# Substitutions in a nanobody against an Actinomyces tetratricopeptide repeat protein

An acidic, helical surface poses a chemical problem: a binder must compensate for the water it strips from carboxylates while fitting the nonpolar groups between them. The site on this Actinomyces tetratricopeptide repeat protein was such a surface. No binder was made or assayed; all structures and binding effects were computed.

Target sequence: NLANAYQAAGRLDDAITLFEQTLTDRTRILGPDHPDTLTSLHNLANAYQAAGRLDDAITLFEQTLEDSTHILGPDHPLTLTTRNNLASAYRAAGRFEEADKLFETPSDLEEGDQDSTDHDPDQETGD

Starting nanobody: QVQLVESGGGLVQAGGSLRLSCAASGFTVSSAIMHWYRQAPGKEREWVAAIFLSRGSTHYADSVKGRFTISRDNAKNTVYLQMNSLKPEDTAVYYCNVLDFRRGRGIQEYWGQGTQVTVSA

Co-folded model of the target and the binder:
Amino acid sequence: NLANAYQAAGRLDDAITLFEQTLTDRTRILGPDHPDTLTSLHNLANAYQAAGRLDDAITLFEQTLEDSTHILGPDHPLTLTTRNNLASAYRAAGRFEEADKLFETPSDLEEGDQDSTDHDPDQETGD
Amino acid sequence: QVQLVESGGGLVQAGGSLRLSCAASGFTVSSAIMHWYRQAPGKEREWVAAIFLSRGSTHYADSVKGRFTISRDNAKNTVYLQMNSLKPEDTAVYYCNVLDFRRGRGIQEYWGQGTQVTVSA
Repeated sequence: NLANAYQAAGRLDDAITLFEQTLTDRTRILGPDHPDTLTSLHNLANAYQAAGRLDDAITLFEQTLEDSTHILGPDHPLTLTTRNNLASAYRAAGRFEEADKLFETPSDLEEGDQDSTDHDPDQETGD
Repeated sequence: QVQLVESGGGLVQAGGSLRLSCAASGFTVSSAIMHWYRQAPGKEREWVAAIFLSRGSTHYADSVKGRFTISRDNAKNTVYLQMNSLKPEDTAVYYCNVLDFRRGRGIQEYWGQGTQVTVSA
């Protein structure tokens, strides 16, 4: 659409303005939970990230990911795209562990605290 | 908790001006959009203006462009709607609205109680 073309052409302020207008219109007409409204949140987050407004972008990506996962499902294209873009934003912010956690399965999360000796003595040798 | 309190409504002659205030608390400035809506008797609620609090950018319905200005005072946590060149068609209850994207189980929407604006011919 026109907003994406402005972003591609490097007119970030114009793109952000159009994405904000689109988000406002879709929220009013379709409601805040509608899939098209969620797409508009994602697009605005992308525009904020491209403009260097990383904290604003992360906030919107996190909200979009949460809502799209619940409403559209974890495998929906918007959910998958948002997860990837949020990971990119986290890495740009130096939040590497948070980026990595976006792709962990529940079983990966459960295995981090075994009391076995498999981890390891490398702390003991680190001089 | 979010609290929204509108004020500044009243009776004004056509061509006049009025400034509405919306005092707001309990949400994160960087993730919120503040709106003004209005509802005339017997009509559907109509969006009027928005301000994105993080960037300060503003958007207006075509019917009010050039006449109304939305602004904010971050020190007072207050959003204003300056209404100039008022017309009888602007007569309505005006509502402040906040959409907060900060978190939770979806986008959180909050409404004030409204303030009456009456524009006499």

Residues were numbered sequentially along each chain, not by an antibody scheme. All substitutions were in the binder, and each design was built on and compared with the best so far, termed the reference.

## p.Ser31Lys + p.Arg55Gly

The binder was altered at Ser31 in CDR1 and Arg55 in CDR2, whose contacts were unknown because the starting nanobody could not be placed reliably. Its predicted grip was greatly tightened, making this design the reference. Lys31 grazed target Thr59, and Gly55 formed a backbone hydrogen bond with target Asp56. Glycine may have let CDR2 settle, although neither substitution was isolated.

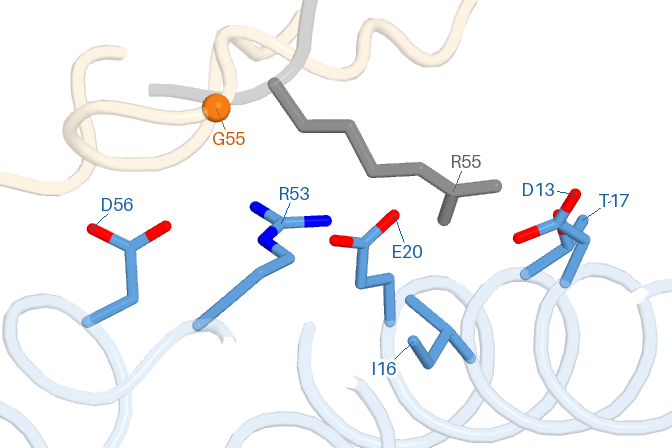
p.Arg55Gly near target Glu20, Arg53 and Asp56, with old side chains gray, new ones orange and target residues blue. Each close-up shows one of several predicted models, with close polar atoms joined by dashes; the discussion ignores those that don't recur across predictions.

## p.Arg103Pro

Arg103 in CDR3 had only brushed target Glu66. The change to proline helped predicted binding and was carried forward. Pro103 made no lasting contact, but binder Ile107 gained packing against target Asp33 while binder Phe101 left target Gln63. Proline plausibly acted through loop shape.

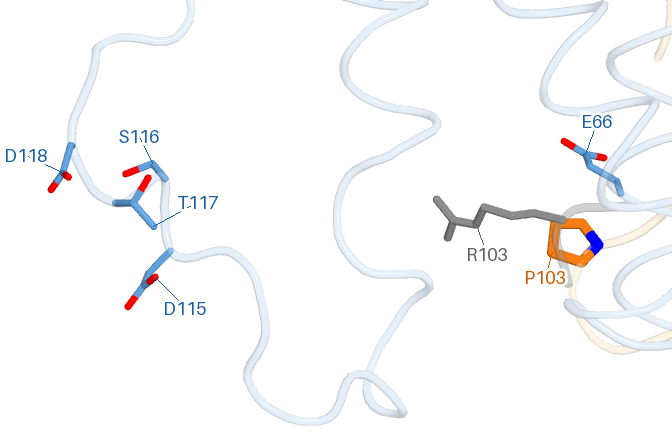
p.Arg103Pro near target Glu66.

## p.Phe52Ser + p.Leu53Pro

In CDR2, Phe52 had rested against target Glu20 and Leu44, and Leu53 against target Tyr48, Asp56, Thr59 and Leu60. Carrying both substitutions, the binder was expected to attach far less firmly. No reliable pose remained, probably because nonpolar bulk was lost or proline distorted the loop.

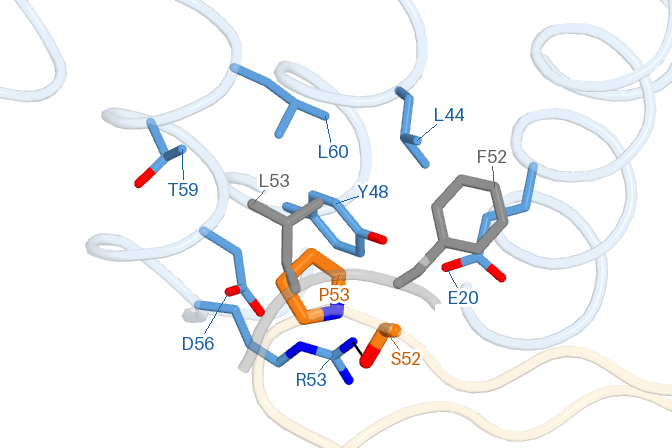
p.Phe52Ser + p.Leu53Pro near target Leu44, Tyr48 and Leu60.

## p.Ser54Arg

The binder was altered at Ser54 in CDR2, which had hydrogen-bonded to target Asp56. Its modelled grip was loosened. Arg54 formed a salt bridge with target Asp55, but the Asp56 bonds disappeared and binder Leu53 left target Tyr48. The charge pair apparently did not repay those losses.

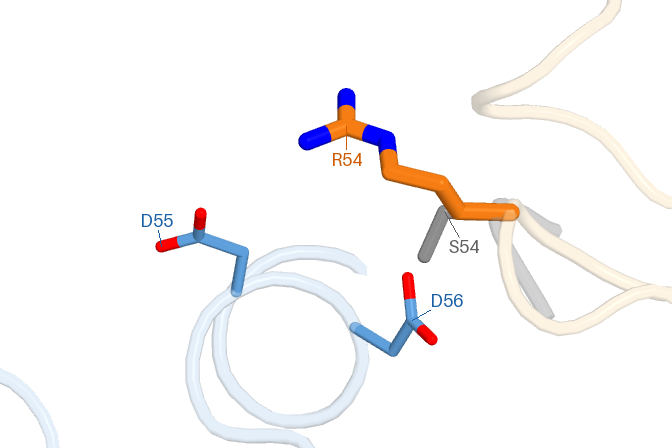
p.Ser54Arg near target Asp55 and Asp56.

## p.Leu99His + p.Gly104Trp + p.Arg105Glu

In CDR3, Leu99 had lain against target Pro32, while Gly104 and Arg105 skimmed target His70. The combined change hurt predicted binding. Trp104 covered target Glu66, Asp67, His70 and Ile71, but His99 scarcely reached target Thr27 and Glu105 found no stable partner. A carboxylate near this acidic helix, or poorer packing at position 99, may have outweighed the new contacts.

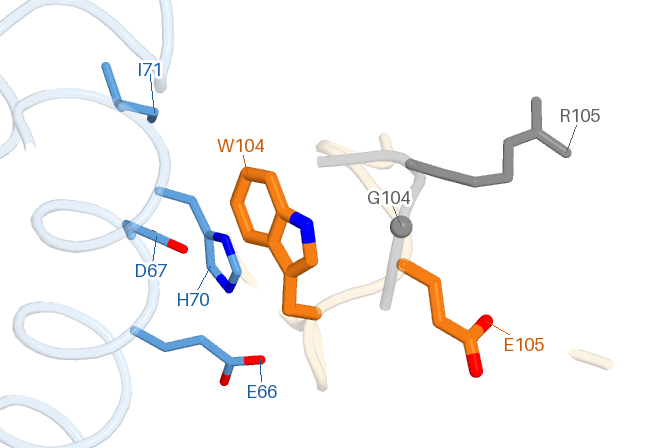
p.Gly104Trp + p.Arg105Glu near target Glu66, Asp67 and His70, with the old binder overlaid on the new pose.

## p.Gly104Ser + p.Ile107Val

Gly104 had skimmed target His70, and Ile107, also in CDR3, had met target Pro32, Asp33 and Asp67. With both substitutions, the binder was predicted to attach about as firmly, and the reference stood. Ser104 grazed target Glu66 and Val107 kept only target Pro32, suggesting that isoleucine's extra reach mattered little.

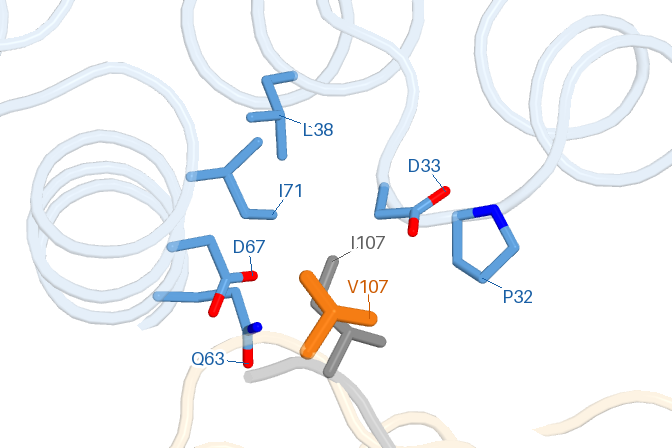
p.Ile107Val near target Pro32, Asp33 and Asp67.

## p.Phe52Met + p.Phe101Ile

The binder was altered at Phe52, which had contacted target Glu20 and Leu44, and at Phe101 in CDR3, which had contacted target Glu66. Its computed grip weakened. Met52 retained only target Glu20, Ile101 had no persistent contact, and binder Leu53 left target Tyr48. Flexible methionine probably filled the ring's space poorly, though either substitution could have contributed.

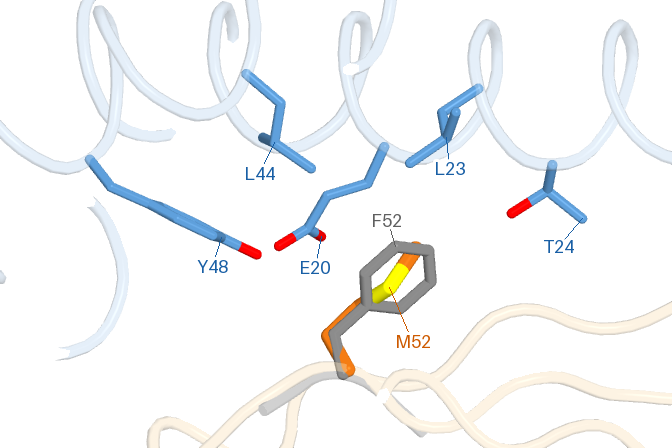
p.Phe52Met near target Glu20, Leu44 and Tyr48.

## p.Lys31Asp + p.His35Trp + p.Gly106Ser

Lys31 and His35 in CDR1 and Gly106 in CDR3 had lightly touched target Thr59, Thr24 and His70, respectively. Replacing them severely hurt predicted binding. Trp35 settled against target Thr24 and Thr27, binder Asp31 and Ser106 remained marginal, and binder His59 lost target Thr17. Added negative charge or crowding may have contributed, but the contacts did not explain so large a loss.

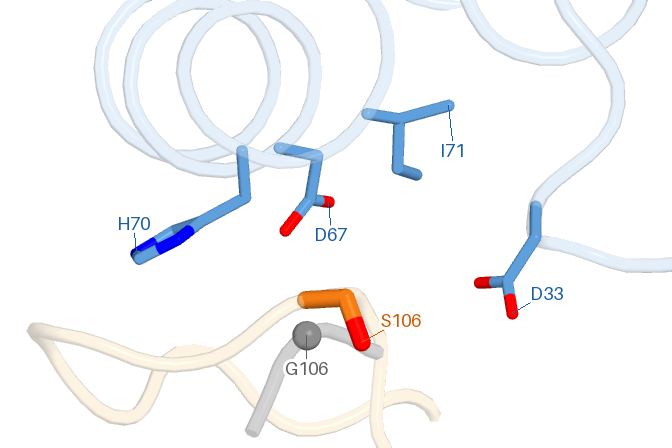
p.Gly106Ser near target Asp67, His70 and Ile71.

## p.Phe101Met + p.Gly104Trp

Phe101 had leaned on target Glu66, and Gly104 had just reached target His70. Carrying this pair, the binder was expected to attach more firmly and became the reference. Met101 made no lasting contact, whereas Trp104 spanned target Glu66, Asp67, His70 and Ile71 and hydrogen-bonded to Asp67. Binder Arg102 took over target Pro32 and Asp33 from binder Ile107. The broad indole and rearranged loop offered a likely, unproven explanation.

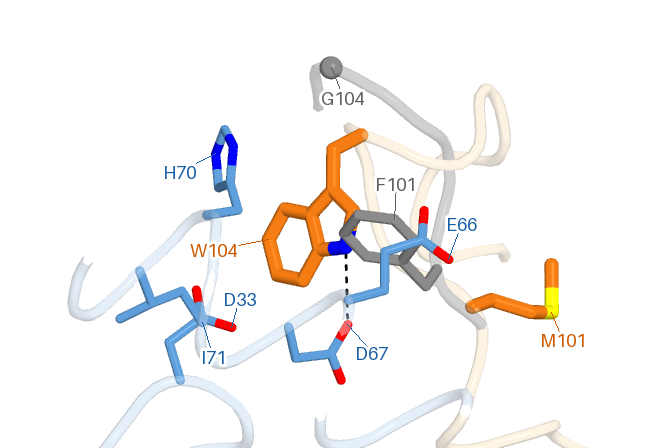
p.Phe101Met + p.Gly104Trp near target Glu66, Asp67, His70 and Ile71.

## p.Phe52Tyr + p.His59Asn + p.Trp104Lys

The binder was altered at Phe52, beside target Leu44; at Trp104, on the target helix around Asp67; and at His59 in CDR2, against target Thr17, Glu20 and Gln21. Its predicted grip was greatly loosened. In a shifted pose, Tyr52 and Asn59 held only target Glu20, and Lys104 merely grazed target Glu66 and Asp67. Positive charge seemingly could not replace the lost ring packing.

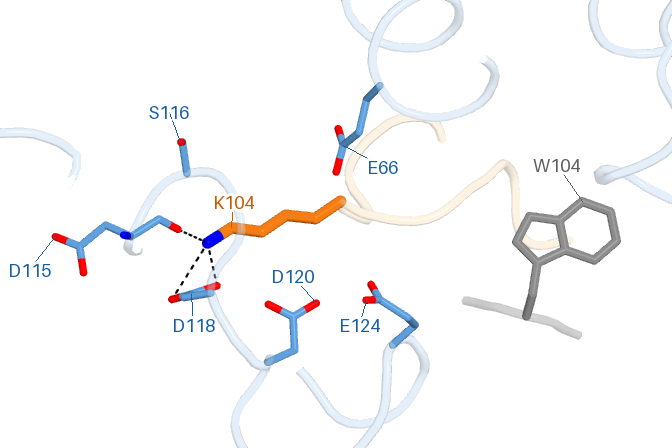
p.Trp104Lys near target Glu66, Asp115 and Asp118, with the old binder overlaid on the new pose.

## p.Phe52Met + p.Leu99Val + p.Asp100Lys

Phe52 had contacted target Glu20 and Leu44, while Leu99 and Asp100 in CDR3 had met target Thr27 and Gln63, respectively. This change badly hurt modelled binding. The pose moved: Met52 again missed target Leu44, Val99 met target Pro32, which binder Arg102 released, and Lys100 lacked a steady partner. Lost packing in both loops was a plausible cause.

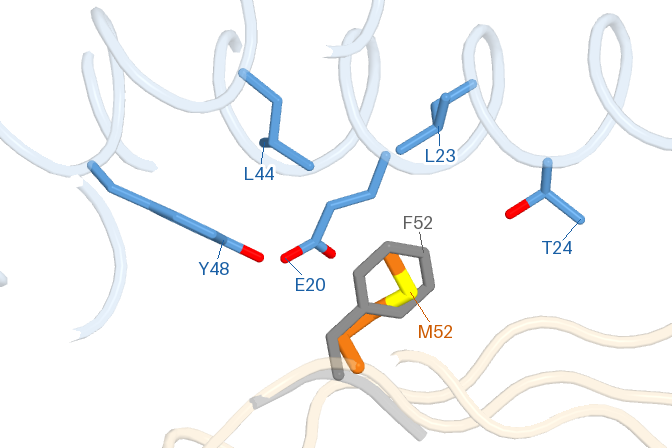
p.Phe52Met near target Glu20, Leu23 and Leu44.

## p.Met101Phe + p.Arg105Ser

Met101 had lacked stable contacts, but Arg105 had by then formed salt bridges with target Glu66 and Asp67 and a hydrogen bond to the target Gln63 backbone. With both replaced, the binder was predicted to attach less firmly. Ser105 held nothing, Phe101 only brushed those acids, and binder Arg102 lost target Pro32 and Asp33 as the pose shifted. Removing arginine's charge pairing was the likelier cause.

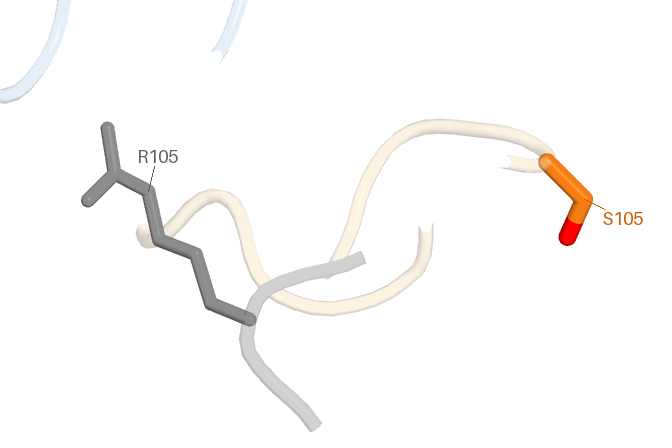
p.Arg105Ser, with the old binder overlaid on the new pose and no target residue near enough to draw.

## p.Ser57Arg + p.Trp104Ala

The binder was altered at Ser57 in CDR2, hydrogen-bonded to target Glu20, and at Trp104, which had covered target Glu66, Asp67, His70 and Ile71. Its computed grip slackened sharply. Arg57 formed salt bridges with target Asp13 and Glu20, but Ala104 scarcely reached target Glu66, the pose shifted, and binder Arg102 left target Pro32 and Asp33. New charge pairs apparently could not offset the missing indole.

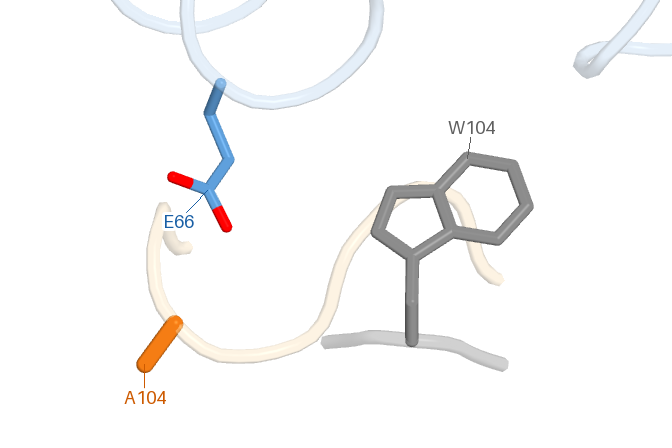
p.Trp104Ala near target Glu66, with the old binder overlaid on the new pose.

## p.Ser54Lys + p.His59Leu

Ser54 had bonded to target Asp56, and His59 had engaged target Thr17, Glu20 and Gln21. The change was roughly neutral for predicted binding and was not retained. Lys54 paired with target Asp55 while keeping the backbone bond to Asp56, and Leu59 lay against target Glu20 and Gln21. Hydrogen bonds gained by binder Gly55 and Ser57 may have balanced those lost, including ones from binder Trp104 and Arg105.

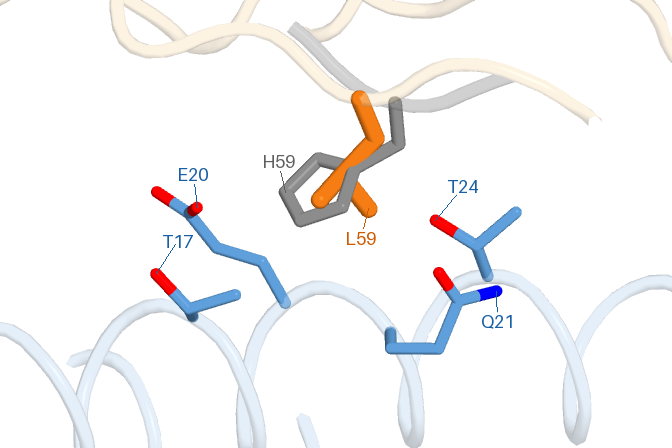
p.His59Leu near target Thr17, Glu20 and Gln21.

## p.Leu99Phe + p.Met101Phe + p.Glu109Asp

Within CDR3, Leu99 had rested on target Thr27, while Met101 and Glu109 had no persistent partners. Carrying all three substitutions, the binder was expected to attach more firmly and became the reference. Phe99 reached target Leu41 as well as Thr27, whereas binder Phe101 and Asp109 stayed unengaged. Added nonpolar packing was the simplest explanation, although it was not isolated.

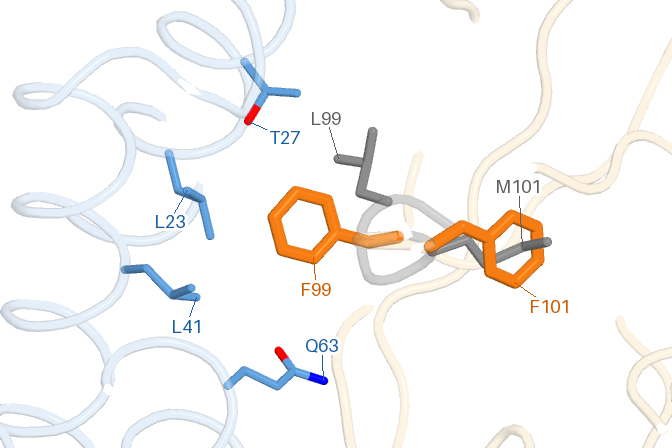
p.Leu99Phe + p.Met101Phe near target Thr27, Leu41 and Gln63.

## p.Phe52Lys + p.Asp100Tyr + p.Arg105Asn

The binder was altered at Phe52, against target Glu20 and Leu44; at Asp100, near the like-charged target Asp67; and at Arg105, paired with target Glu66 and Asp67. Its predicted grip was drastically loosened. No dependable pose emerged, so any relief of repulsion was presumably outweighed by losing the ring and salt bridges.

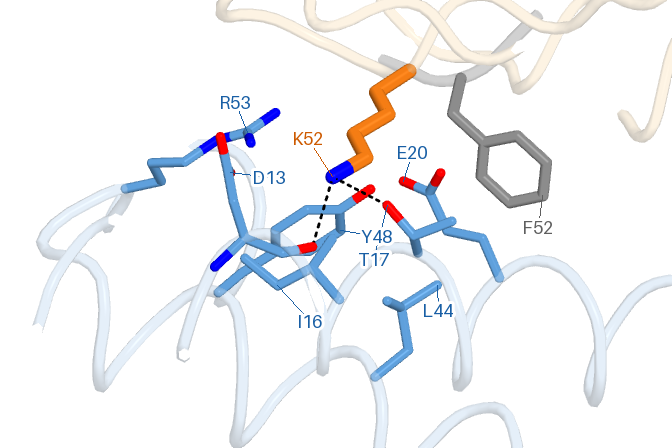
p.Phe52Lys near target Glu20, Leu44 and Tyr48.

## p.Gly55Asn + p.Arg102Phe

Gly55 had brushed target Arg53 and Asp56, while Arg102 in CDR3 had bonded to the target Pro32 backbone and formed salt bridges with target Asp33 and Asp67. The change greatly hurt predicted binding. The binder could no longer be placed reliably, perhaps because phenylalanine could not replace those polar bonds or because CDR2 needed glycine's flexibility.

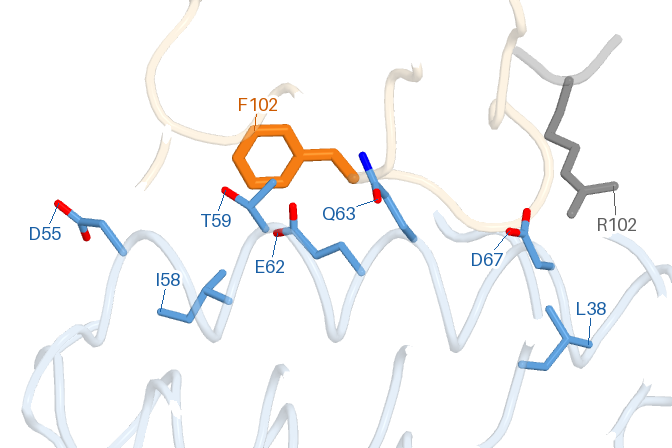
p.Arg102Phe near target Gln63 and Asp67, with the variant overlaid on the earlier pose.

## The final reference and the preferences of the site

The best design carried p.Ser31Lys + p.Arg55Gly + p.Leu99Phe + p.Arg103Pro + p.Gly104Trp + p.Glu109Asp, with Phe101 restored. Its interface was modelled with confidence, and its predicted binding far exceeded that of the starting nanobody.

Final sequence: QVQLVESGGGLVQAGGSLRLSCAASGFTVSKAIMHWYRQAPGKEREWVAAIFLSGGSTHYADSVKGRFTISRDNAKNTVYLQMNSLKPEDTAVYYCNVFDFRPWRGIQDYWGQGTQVTVSA

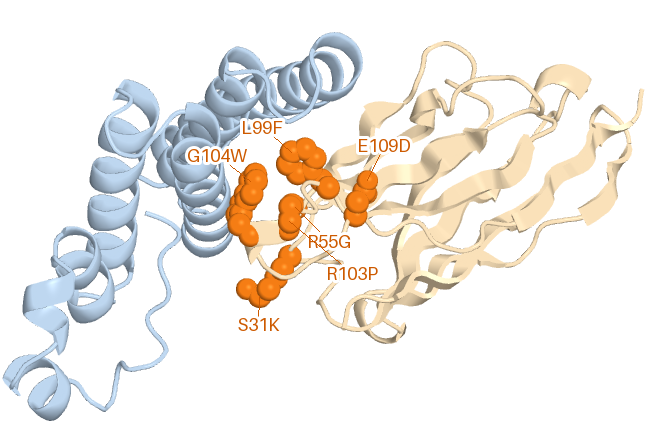
The final complex, with the target pale blue, the binder pale orange and side chains differing from the start as orange spheres.

In CDR2, the predictions favored Phe52 and Leu53 against the nonpolar patch of target Leu44, Tyr48 and Leu60, a hydrogen bond from position 54 to target Asp56, and glycine at 55. Binder Ser57 and His59 bonded to target Glu20, and framework Trp47, never varied, rested on target Thr24 and Arg28.

In CDR3, they favored phenylalanine at 99, proline at 103, tryptophan at 104, and arginines at 102 and 105 to engage target Asp33, Glu66 and Asp67. Most of these preferences were inferred from combined substitutions. The predictions argued against replacing Phe52, Trp104 or either arginine, and against adding positive charge at the expense of packing or hydrogen bonds, even on so acidic a target.